The target is the gas vesicle accessory protein GvpU from Hyalangium: MADKAATGQQQSADEIHRLWQRGSTQDRFLQTLSNLLEQMYPNSKLGVPVTLSTGGMLVSGQLISAQWYFEQVGQQLTQAPAPAPAFAKITERFGKAIKSALDASNNGENQNYDPNFVHLMDAKFYTPGQQPIPSQQGGILWRGRISAVDGLTIGGLTSGM

The starting binder is a 63-residue, three-helix minibinder: MNEKVKKQRKNFLSLISEFTDDPEIFKLARKAFKAAIKAEGDNEKDRKEAKKELLKLIRKLIS

The two are predicted to dock like this:
Amino acid sequence: MADKAATGQQQSADEIHRLWQRGSTQDRFLQTLSNLLEQMYPNSKLGVPVTLSTGGMLVSGQLISAQWYFEQVGQQLTQAPAPAPAFAKITERFGKAIKSALDASNNGENQNYDPNFVHLMDAKFYTPGQQPIPSQQGGILWRGRISAVDGLTIGGLTSGM
Amino acid sequence: MNEKVKKQRKNFLSLISEFTDDPEIFKLARKAFKAAIKAEGDNEKDRKEAKKELLKLIRKLIS
């Protein structure tokens, strides 16, 4: 009988989401970091080294604004050997939508900008006892739900602070 | 400082105020914001300083 009365275990993602939404400073901290970086874009394209715990893995990378993330995705799609300009245009529209929502929030239009996703560049995935993924090359662009993060450390696995 | 930057600073500090009223943290926040605005250029030294100041602020917020 594996305590797979897994009802508790199968609900872990939803339960973690609820815990992060219950208003603790930790639950809102990634939202605040993401918002701070969004406020600085494009004046300052900065990444903050972080390590996140999600889905049983560690993800280490540079936390960036969503606008910068979508700009980079769009660039990759237009410069790939098999370019996808239509999809690149779609990702560009996501960046513009984020800017519009941020501007509306900053103007006091009762639309709070509360990001639900974290965006990383140079991201690598670590599982205990295994090589990072990707192992042989630089990290990738990655986007994940903040509600799926159950741990955060400021600092990357390769930080040169 | 132009009106766009002043508005950005106001909103930046407003985010900080949701979590603290500690004047030392606001001092760090103003320093981090100023460094970030200075780093808009292509000067690597300014970008490194902005990252350093932002990390100081973040570490203080989670302490």
């Amino acid at each position: 009988m594996a305590d797979k009365a897994a009802t508790g275990q199968q609900q872990s993602a939803d339960e973690i989401h609820r815990l992060w939404q219950r208003g603790s400073t930790q639950d809102r901290f990634l939202q605040t970091l993401s918002n701070l970086l969004e406020q600085m874009y494009p004046n300052s394209k900065l990444g903050v080294p972080v390590t996140l715990s999600t889905g049983g893995m560690l993800v280490s990378g540079q936390l960036i604004s969503a606008q910068w993330y979508f700009e980079q995705v769009g660039q990759q799609l237009t410069q790939a050997p098999a370019p996808a300009p239509a999809f690149a245009k779609i990702t560009e529209r996501f960046g513009k939508a984020i800017k519009s929502a941020l501007d509306a929030s900053n103007n006091g239009e009762n639309q709070n900008y509360d990001p639900n996703f974290v965006h990383l560049m140079d991201a690598k995935f670590y599982t205990p006892g295994q090589q990072p993924i990707p192992s042989q090359q630089g990290g990738i662009l990655w986007r994940g739900r903040i509600s799926a993060v159950d741990g955060l450390t400021i600092g990357g696995l390769t930080s040169g602070m | 400082m132009n009106e766009k930057v002043k508005k950005q600073r106001k909103n930046f500090l407003s985010l900080i105020s949701e979590f603290t009223d500690d004047p030392e943290i606001f001092k760090l926040a103003r320093k981090a914001f100023k460094a970030a605005i200075k780093a808009e250029g292509d000067n690597e030294k300014d970008r490194k300083e902005a990252k350093k100041e932002l990390l100081k602020l973040i570490r203080k917020l989670i302490s």

The site on GvpU includes a helical stretch from Arg28 to Met40, a loop from Tyr41 to Gly47, nearby strand residues, and a polar helical segment from Lys99 to Asn107. Nothing here is measured in a laboratory; structures are computed, and each effect is judged from the predicted interface. All substitutions are in the binder, and each mutant is compared with the baseline, the best design so far.

Relative to the starting design, K7R+F12L+L54F improves predicted binding. The starting binder has no reliable placement on GvpU, whereas the mutant adopts a defined one. Its Phe54, on helix 3, lies against target Leu36, Leu37, Met40, Ser44 and Leu46, a largely hydrophobic patch suited to an aromatic ring. On binder helix 1, Leu12 meets target Leu36 and Met40, while Arg7 rests against target Asn106 and Asn107 and hydrogen-bonds to the Asn106 backbone. No single substitution can be credited, and all three enter the baseline.

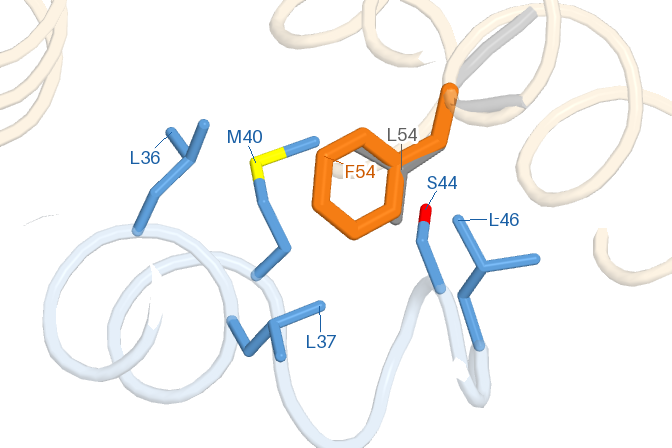
L54F is shown with the old side chain in gray, the new one in orange, and target Leu36, Leu37, Met40, Ser44 and Leu46 in blue. Only one of the repeated predictions is pictured each time, with dashes for its possible hydrogen bonds; the discussion ignores those that don't recur across predictions.

For Q8R+N11K+I37V, the predicted call is worse. Binder Gln8 lies against target Asn106, whereas Arg8 reaches target Pro42 and the Gln39 backbone. Binder Lys11 trades the asparagine's hydrogen bond to target Asn106 for one to Asn112, and Val37 loses the isoleucine's glancing contact with target Asn43. Elsewhere, binder Ala36 gains target Met40, but binder Arg7 loses its hydrogen bond and Phe54 its contact with target Leu36. These losses may outweigh the gains, and the baseline is kept.

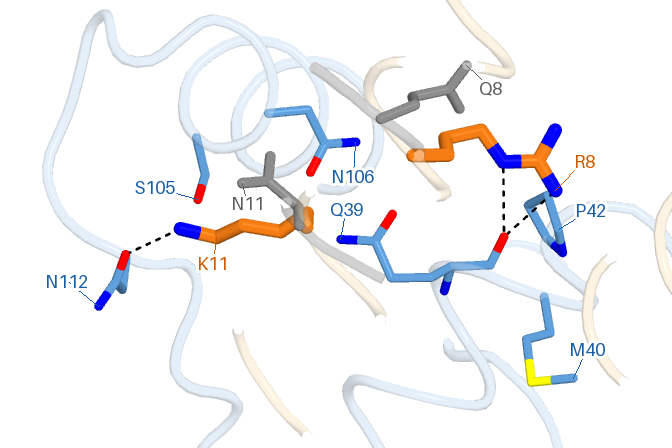
N11K and Q8R are shown with target Gln39, Pro42, Asn106 and Asn112.

Where R7L+Q8S+A36S is made, predicted affinity falls sharply, and the binder no longer settles on the site. Leucine cannot form the hydrogen bond between binder Arg7 and target Asn106, and serine at position 8 has less reach toward that residue. Binder Ala36 bonds to target Asn43 through its backbone, so the part played by its replacement is unclear.

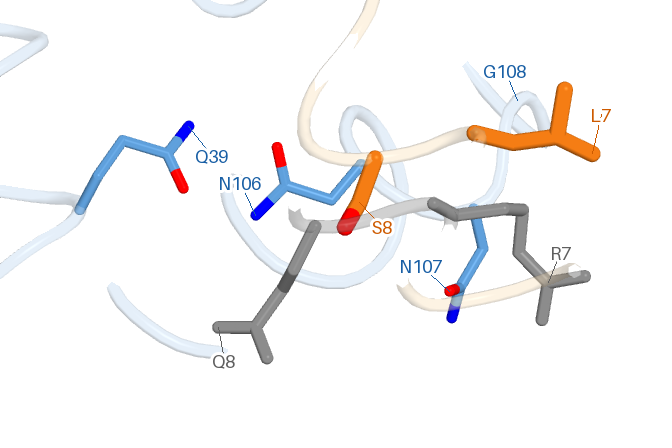
R7L and Q8S are shown near target Gln39, Asn106 and Asn107.

Relative to the baseline, S17A+R47F+I62A greatly reduces predicted binding and leaves the pose uncertain. Binder Ser17 has no consistent partner, but binder Arg47 hydrogen-bonds to the backbone of target Pro42 and lies against Asn43, while binder Ile62 contacts target Ile154. Losing either the hydrogen-bond donor or the hydrophobic bulk could contribute.

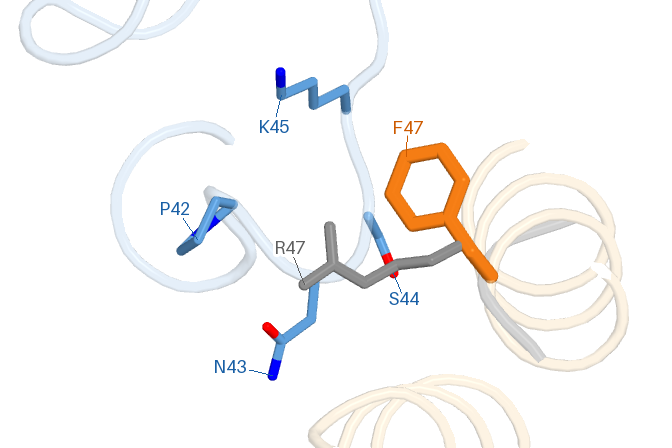
R47F is shown beside target Pro42, Asn43, Ser44 and Lys45.

The computed call on R7M+F33M+L61V is far worse, with no dependable bound arrangement. In the baseline, binder Phe33 and Leu61 only graze target Met40 and Leu36, respectively, though they may support the binder's own core. Methionine at position 7 retains much of arginine's length but cannot donate its hydrogen bond to target Asn106.

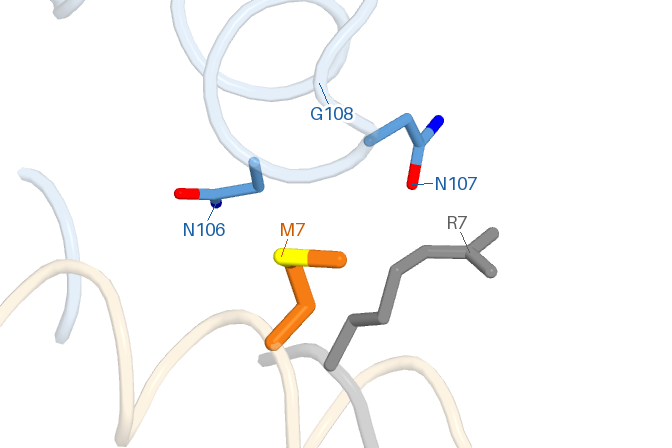
R7M is shown with target Asn106, Asn107 and Gly108.

With K4E+E40N+I62M, modelled affinity drops steeply and the interface becomes ill defined. Binder Lys4 and Glu40 make only marginal contact with target Asn107 and Asn43, respectively, and binder Ile62 sits against target Ile154. The altered charges or the more flexible methionine may matter, but these contacts do not readily explain so large a loss.

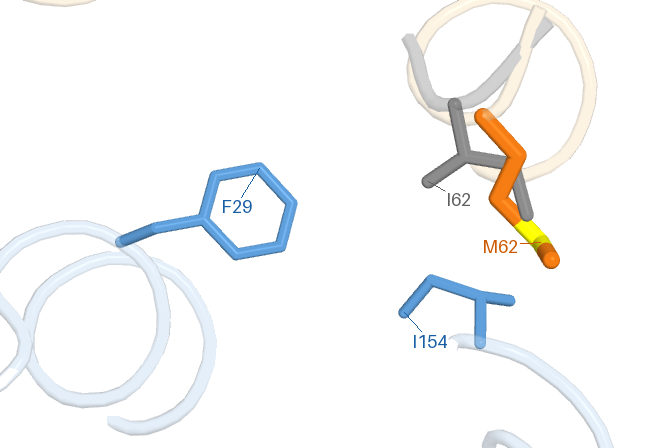
I62M is shown with target Phe29 and Ile154.

R47F alone greatly reduces predicted binding, and the binder cannot be placed with confidence. A phenyl ring has no donor for the backbone of target Pro42 and is probably a poor match for this polar loop. The substitution is sufficient for a loss like that of S17A+R47F+I62A, although this does not show the other two to be harmless.

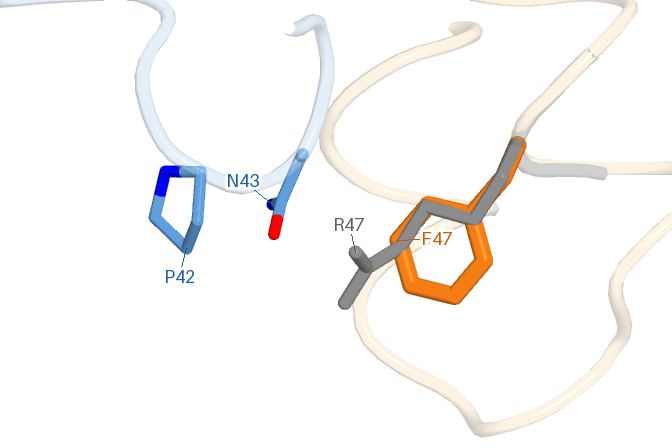
R47F is shown next to target Pro42 and Asn43.

For Q8E, the predicted call is far worse, and the pose is unresolved. Binder Gln8 rests against target Asn106. Glutamate has almost the same shape but is negative and cannot donate a hydrogen bond, which suggests that the penalty arises from chemistry rather than size.

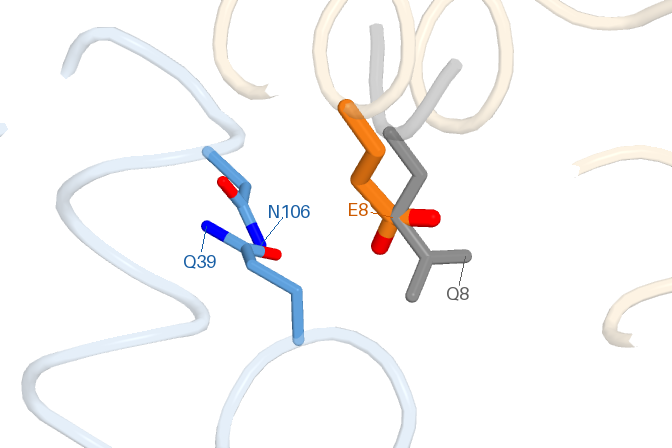
Q8E is shown with target Gln39 and Asn106.

Where I16M+F19L+A36F is introduced, expected affinity falls a long way and no clear binding mode remains. In the baseline, binder Ile16 contacts target Leu36, and binder Phe19 covers target Phe29, Thr32 and Leu33. Leucine offers that patch less surface, while a ring replacing binder Ala36 could crowd the target loop at Asn43. The effects cannot be separated.

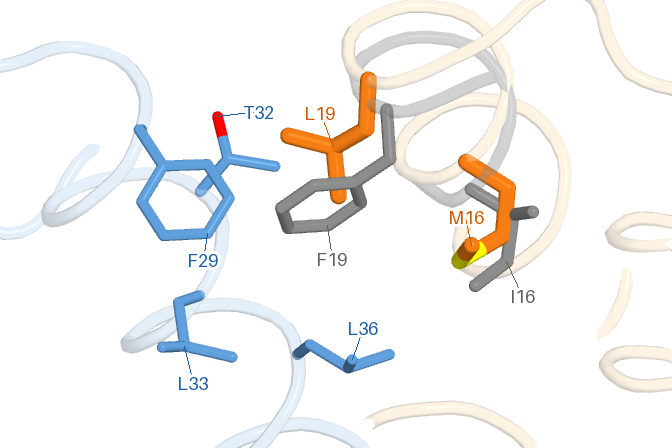
F19L and I16M are shown against target Phe29, Thr32, Leu33 and Leu36.

L15E+F33M+F54M strongly reduces computed binding, leaving the binder's position in doubt. It places a charge where binder Leu15 meets target Asn35 and Gln39, and removes two aromatic rings near target Met40. Methionine may fill the patch occupied by binder Phe54 less well, although that change is not tested alone.

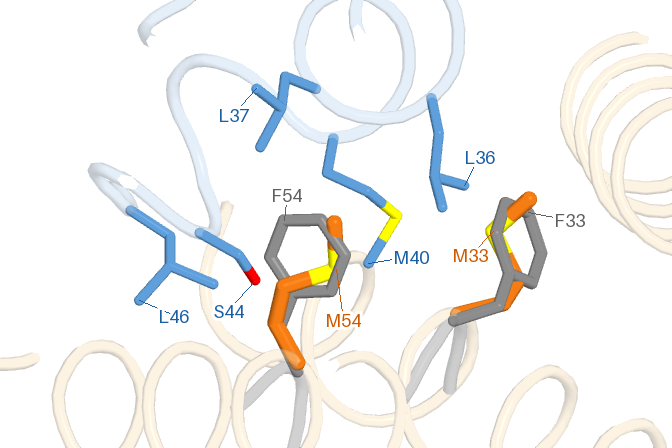
F54M and F33M are shown with target Leu36, Leu37, Met40 and Leu46.

The predicted call on L15I is worse, and the placement becomes unreliable. Isoleucine matches leucine in size and hydrophobicity but branches closer to the backbone. The fit of binder Leu15 against target Asn35 and Gln39 may therefore depend on shape, or helix 1 may tolerate that branching less well.

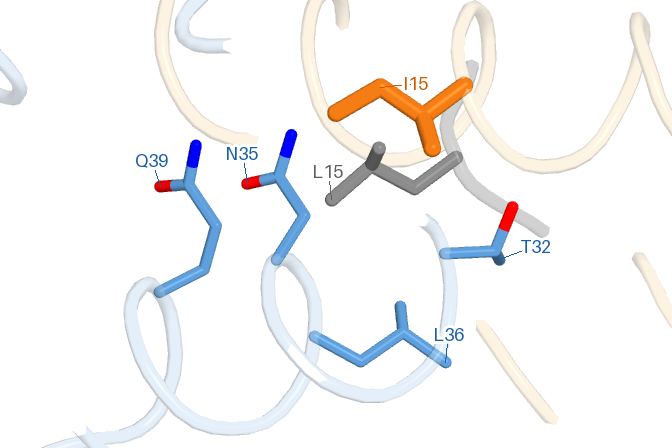
L15I is shown among target Thr32, Asn35, Leu36 and Gln39.

With I16T, predicted affinity declines steeply and no convincing complex forms. Binder Ile16 makes a nonpolar contact with target Leu36. Threonine is likewise branched but is smaller and bears a hydroxyl, so it probably covers the leucine less effectively.

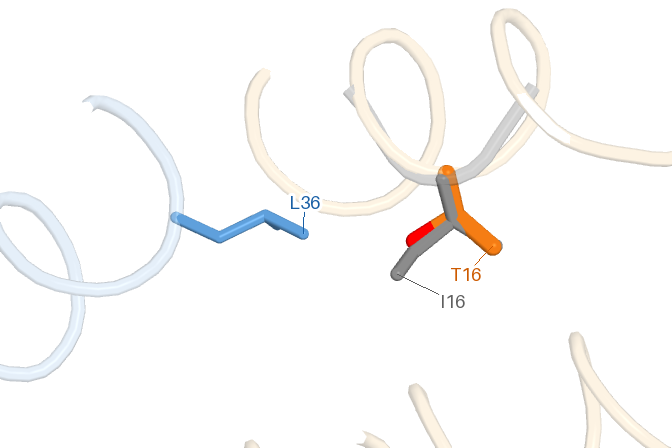
I16T is shown beside target Leu36.

Compared with the baseline, R7K+E18A+F54Y greatly reduces predicted binding, and the docking becomes uncertain. Alanine cannot maintain the salt bridge from binder Glu18 to target Arg28, and lysine may not reproduce the bond from binder Arg7 to target Asn106. Tyrosine at position 54 would also bring a hydroxyl into mostly nonpolar surroundings. Any of these could be responsible.

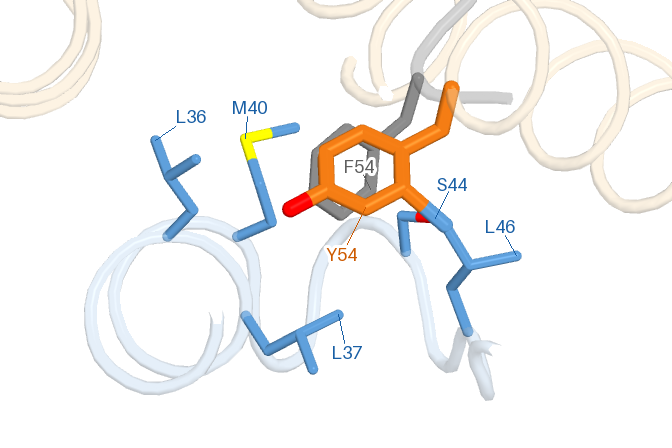
F54Y is shown with target Leu36, Leu37, Met40, Ser44 and Leu46.

For E40W, the computed call is far worse, without a well-defined pose. Binder Glu40 only brushes target Asn43, so that contact alone does not explain the result. A bulky indole may obstruct the approach to the target loop.

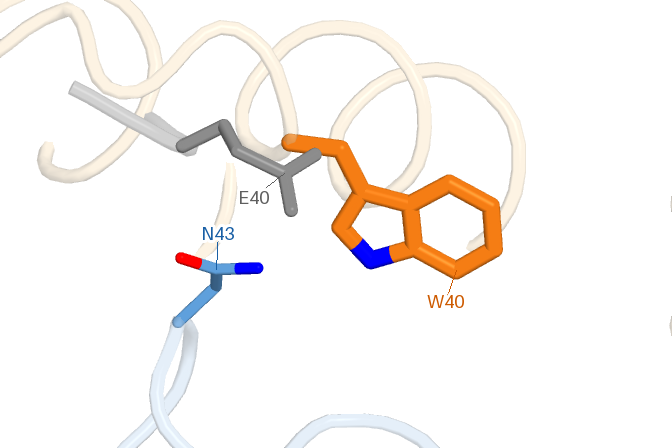
E40W is shown near target Asn43.

Where Q8I+F19M+A36L is made, modelled affinity drops sharply and the binder lacks a settled orientation. Binder position 8 becomes nonpolar beside target Asn106, position 19 loses its ring against target Phe29, and position 36 gains bulk near target Asn43. The last two changes resemble those in I16M+F19L+A36F, but neither mutant isolates them.

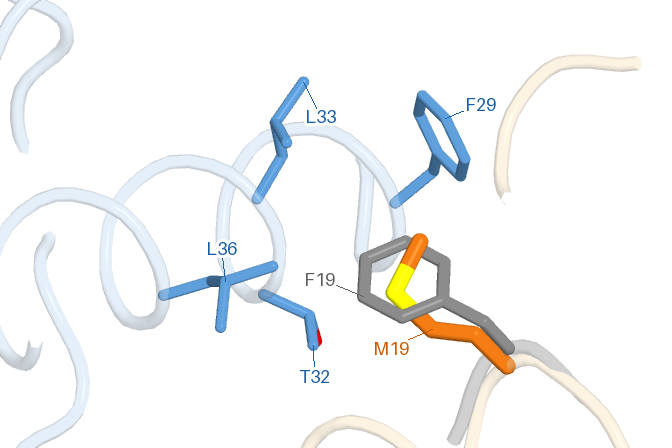
F19M is shown with target Phe29, Thr32, Leu33 and Leu36.

N11K+L12F+F19W improves predicted binding relative to the baseline. Binder Trp19 retains target Phe29 and Thr32, exchanges Leu33 for Arg28, and adds a hydrogen bond to Thr32 that a phenyl ring cannot make. Binder Phe12, a return to the starting residue, contacts target Leu36 and Met40 as leucine does. Binder Lys11 lies along target Gln39 and Asn106, hydrogen-bonding to Asn112 instead of Asn106.

Binder helix 2 also adjusts: its Ala36 meets target Met40, its Ile37 meets target Asn43, and its Glu40 replaces Ala36 as a backbone partner of Asn43. Binder Arg7 loses its bond to target Asn106, and binder Lys51 its contact with target Leu46. The gain belongs to the three substitutions jointly, and all are carried forward.

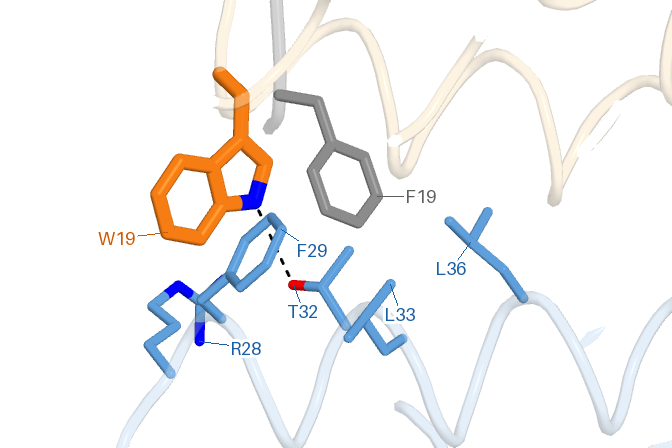
F19W is shown against target Arg28, Phe29, Thr32, Leu33 and Leu36.

The predicted call on Q8R is far better, and this mutant becomes the baseline. Binder Gln8 by now hydrogen-bonds to the backbone of target Gln39 and Tyr41. Arginine keeps these bonds and adds target Asn43, plausibly because its long side chain offers several donors to the loop. Binder Lys4 gains a salt bridge with target Asp103, while binder Glu40 loses its backbone bond to target Asn43. The contrast with Q8R+N11K+I37V suggests either that I37V is costly or that Arg8 depends on the setting provided by binder Phe12 and Trp19.

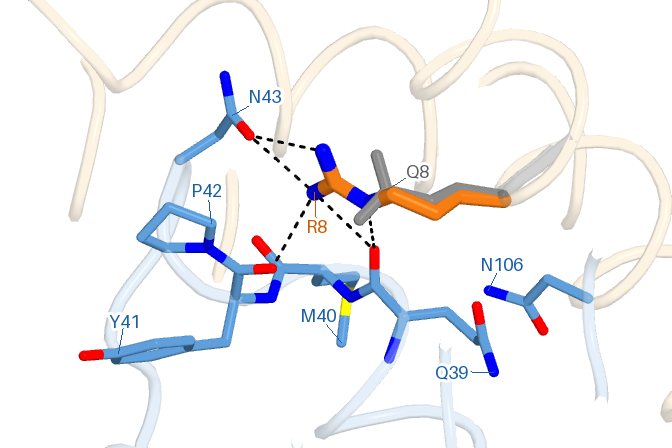
Q8R is shown with target Gln39, Tyr41, Pro42, Asn43 and Asn106.

With I16S+I25T+R47F, expected affinity falls steeply and the bound geometry is no longer clear. Serine removes hydrophobic bulk facing target Leu36, much as I16T does. Binder Arg47 now only skims target Lys45 and Leu46, so its earlier role need not apply. Binder Ile25 has no persistent target contact, and any effect there may be on folding.

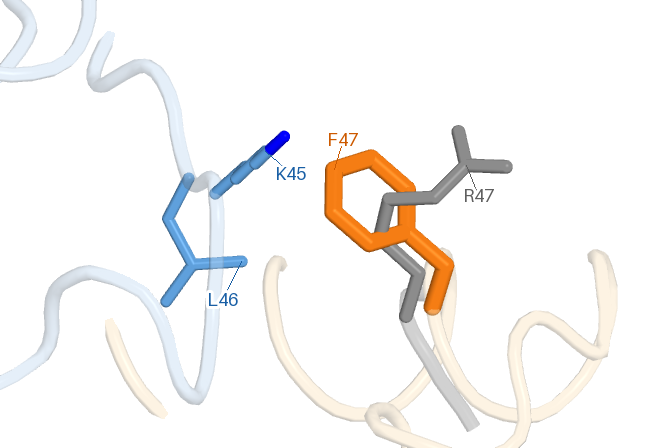
R47F is shown near target Lys45 and Leu46.

F54K greatly reduces predicted binding and yields no trustworthy pose. Binder Phe54 is surrounded by target Leu33, Leu36, Leu37, Met40, Leu46 and Val48. Lysine would replace the ring with a charge that none of these side chains can compensate, the likely reason for the loss.

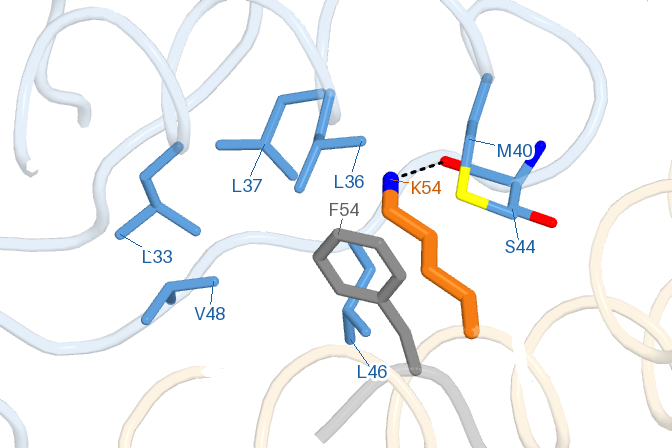
F54K is shown among target Leu33, Leu36, Leu37, Met40, Leu46 and Val48.

The best design overall is K7R+Q8R+N11K+F19W+L54F, which has a confidently modelled interface and far better predicted binding than the start: MNEKVKRRRKKFLSLISEWTDDPEIFKLARKAFKAAIKAEGDNEKDRKEAKKEFLKLIRKLIS

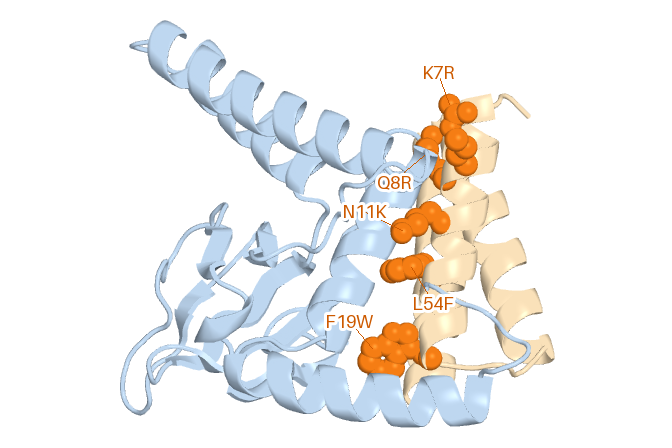
The final complex is shown with the target in pale blue, the binder in pale orange, and side chains that differ from the start as orange spheres.

The predictions favor a binder that covers the hydrophobic face of the GvpU helix from Phe29 to Met40. On binder helix 3, this calls for phenylalanine at position 54, with Leu55, Ile58 and Ile62 extending the nonpolar contact. On binder helix 1, it calls for a hydrophobic residue at 12, leucine at 15, isoleucine at 16, and a large aromatic at 19, where tryptophan can also hydrogen-bond to target Thr32.

Around this center, the predictions favor long polar side chains. The clearest case is binder Arg8, which in the final setting bonds to target Gln39, Tyr41 and Asn43. Binder Arg7 and Lys11 lie against target Asn106, and binder Lys4 and Glu18 pair with target Asp103 and Arg28, respectively, although none of these four is tested alone. Single substitutions argue against lysine at binder position 54, glutamate at 8, isoleucine at 15, a small polar residue at 16, and bulky aromatics at 40 or 47 beside the target loop. Enlarging binder Ala36 also appears unfavorable, but that evidence comes only from combined mutants.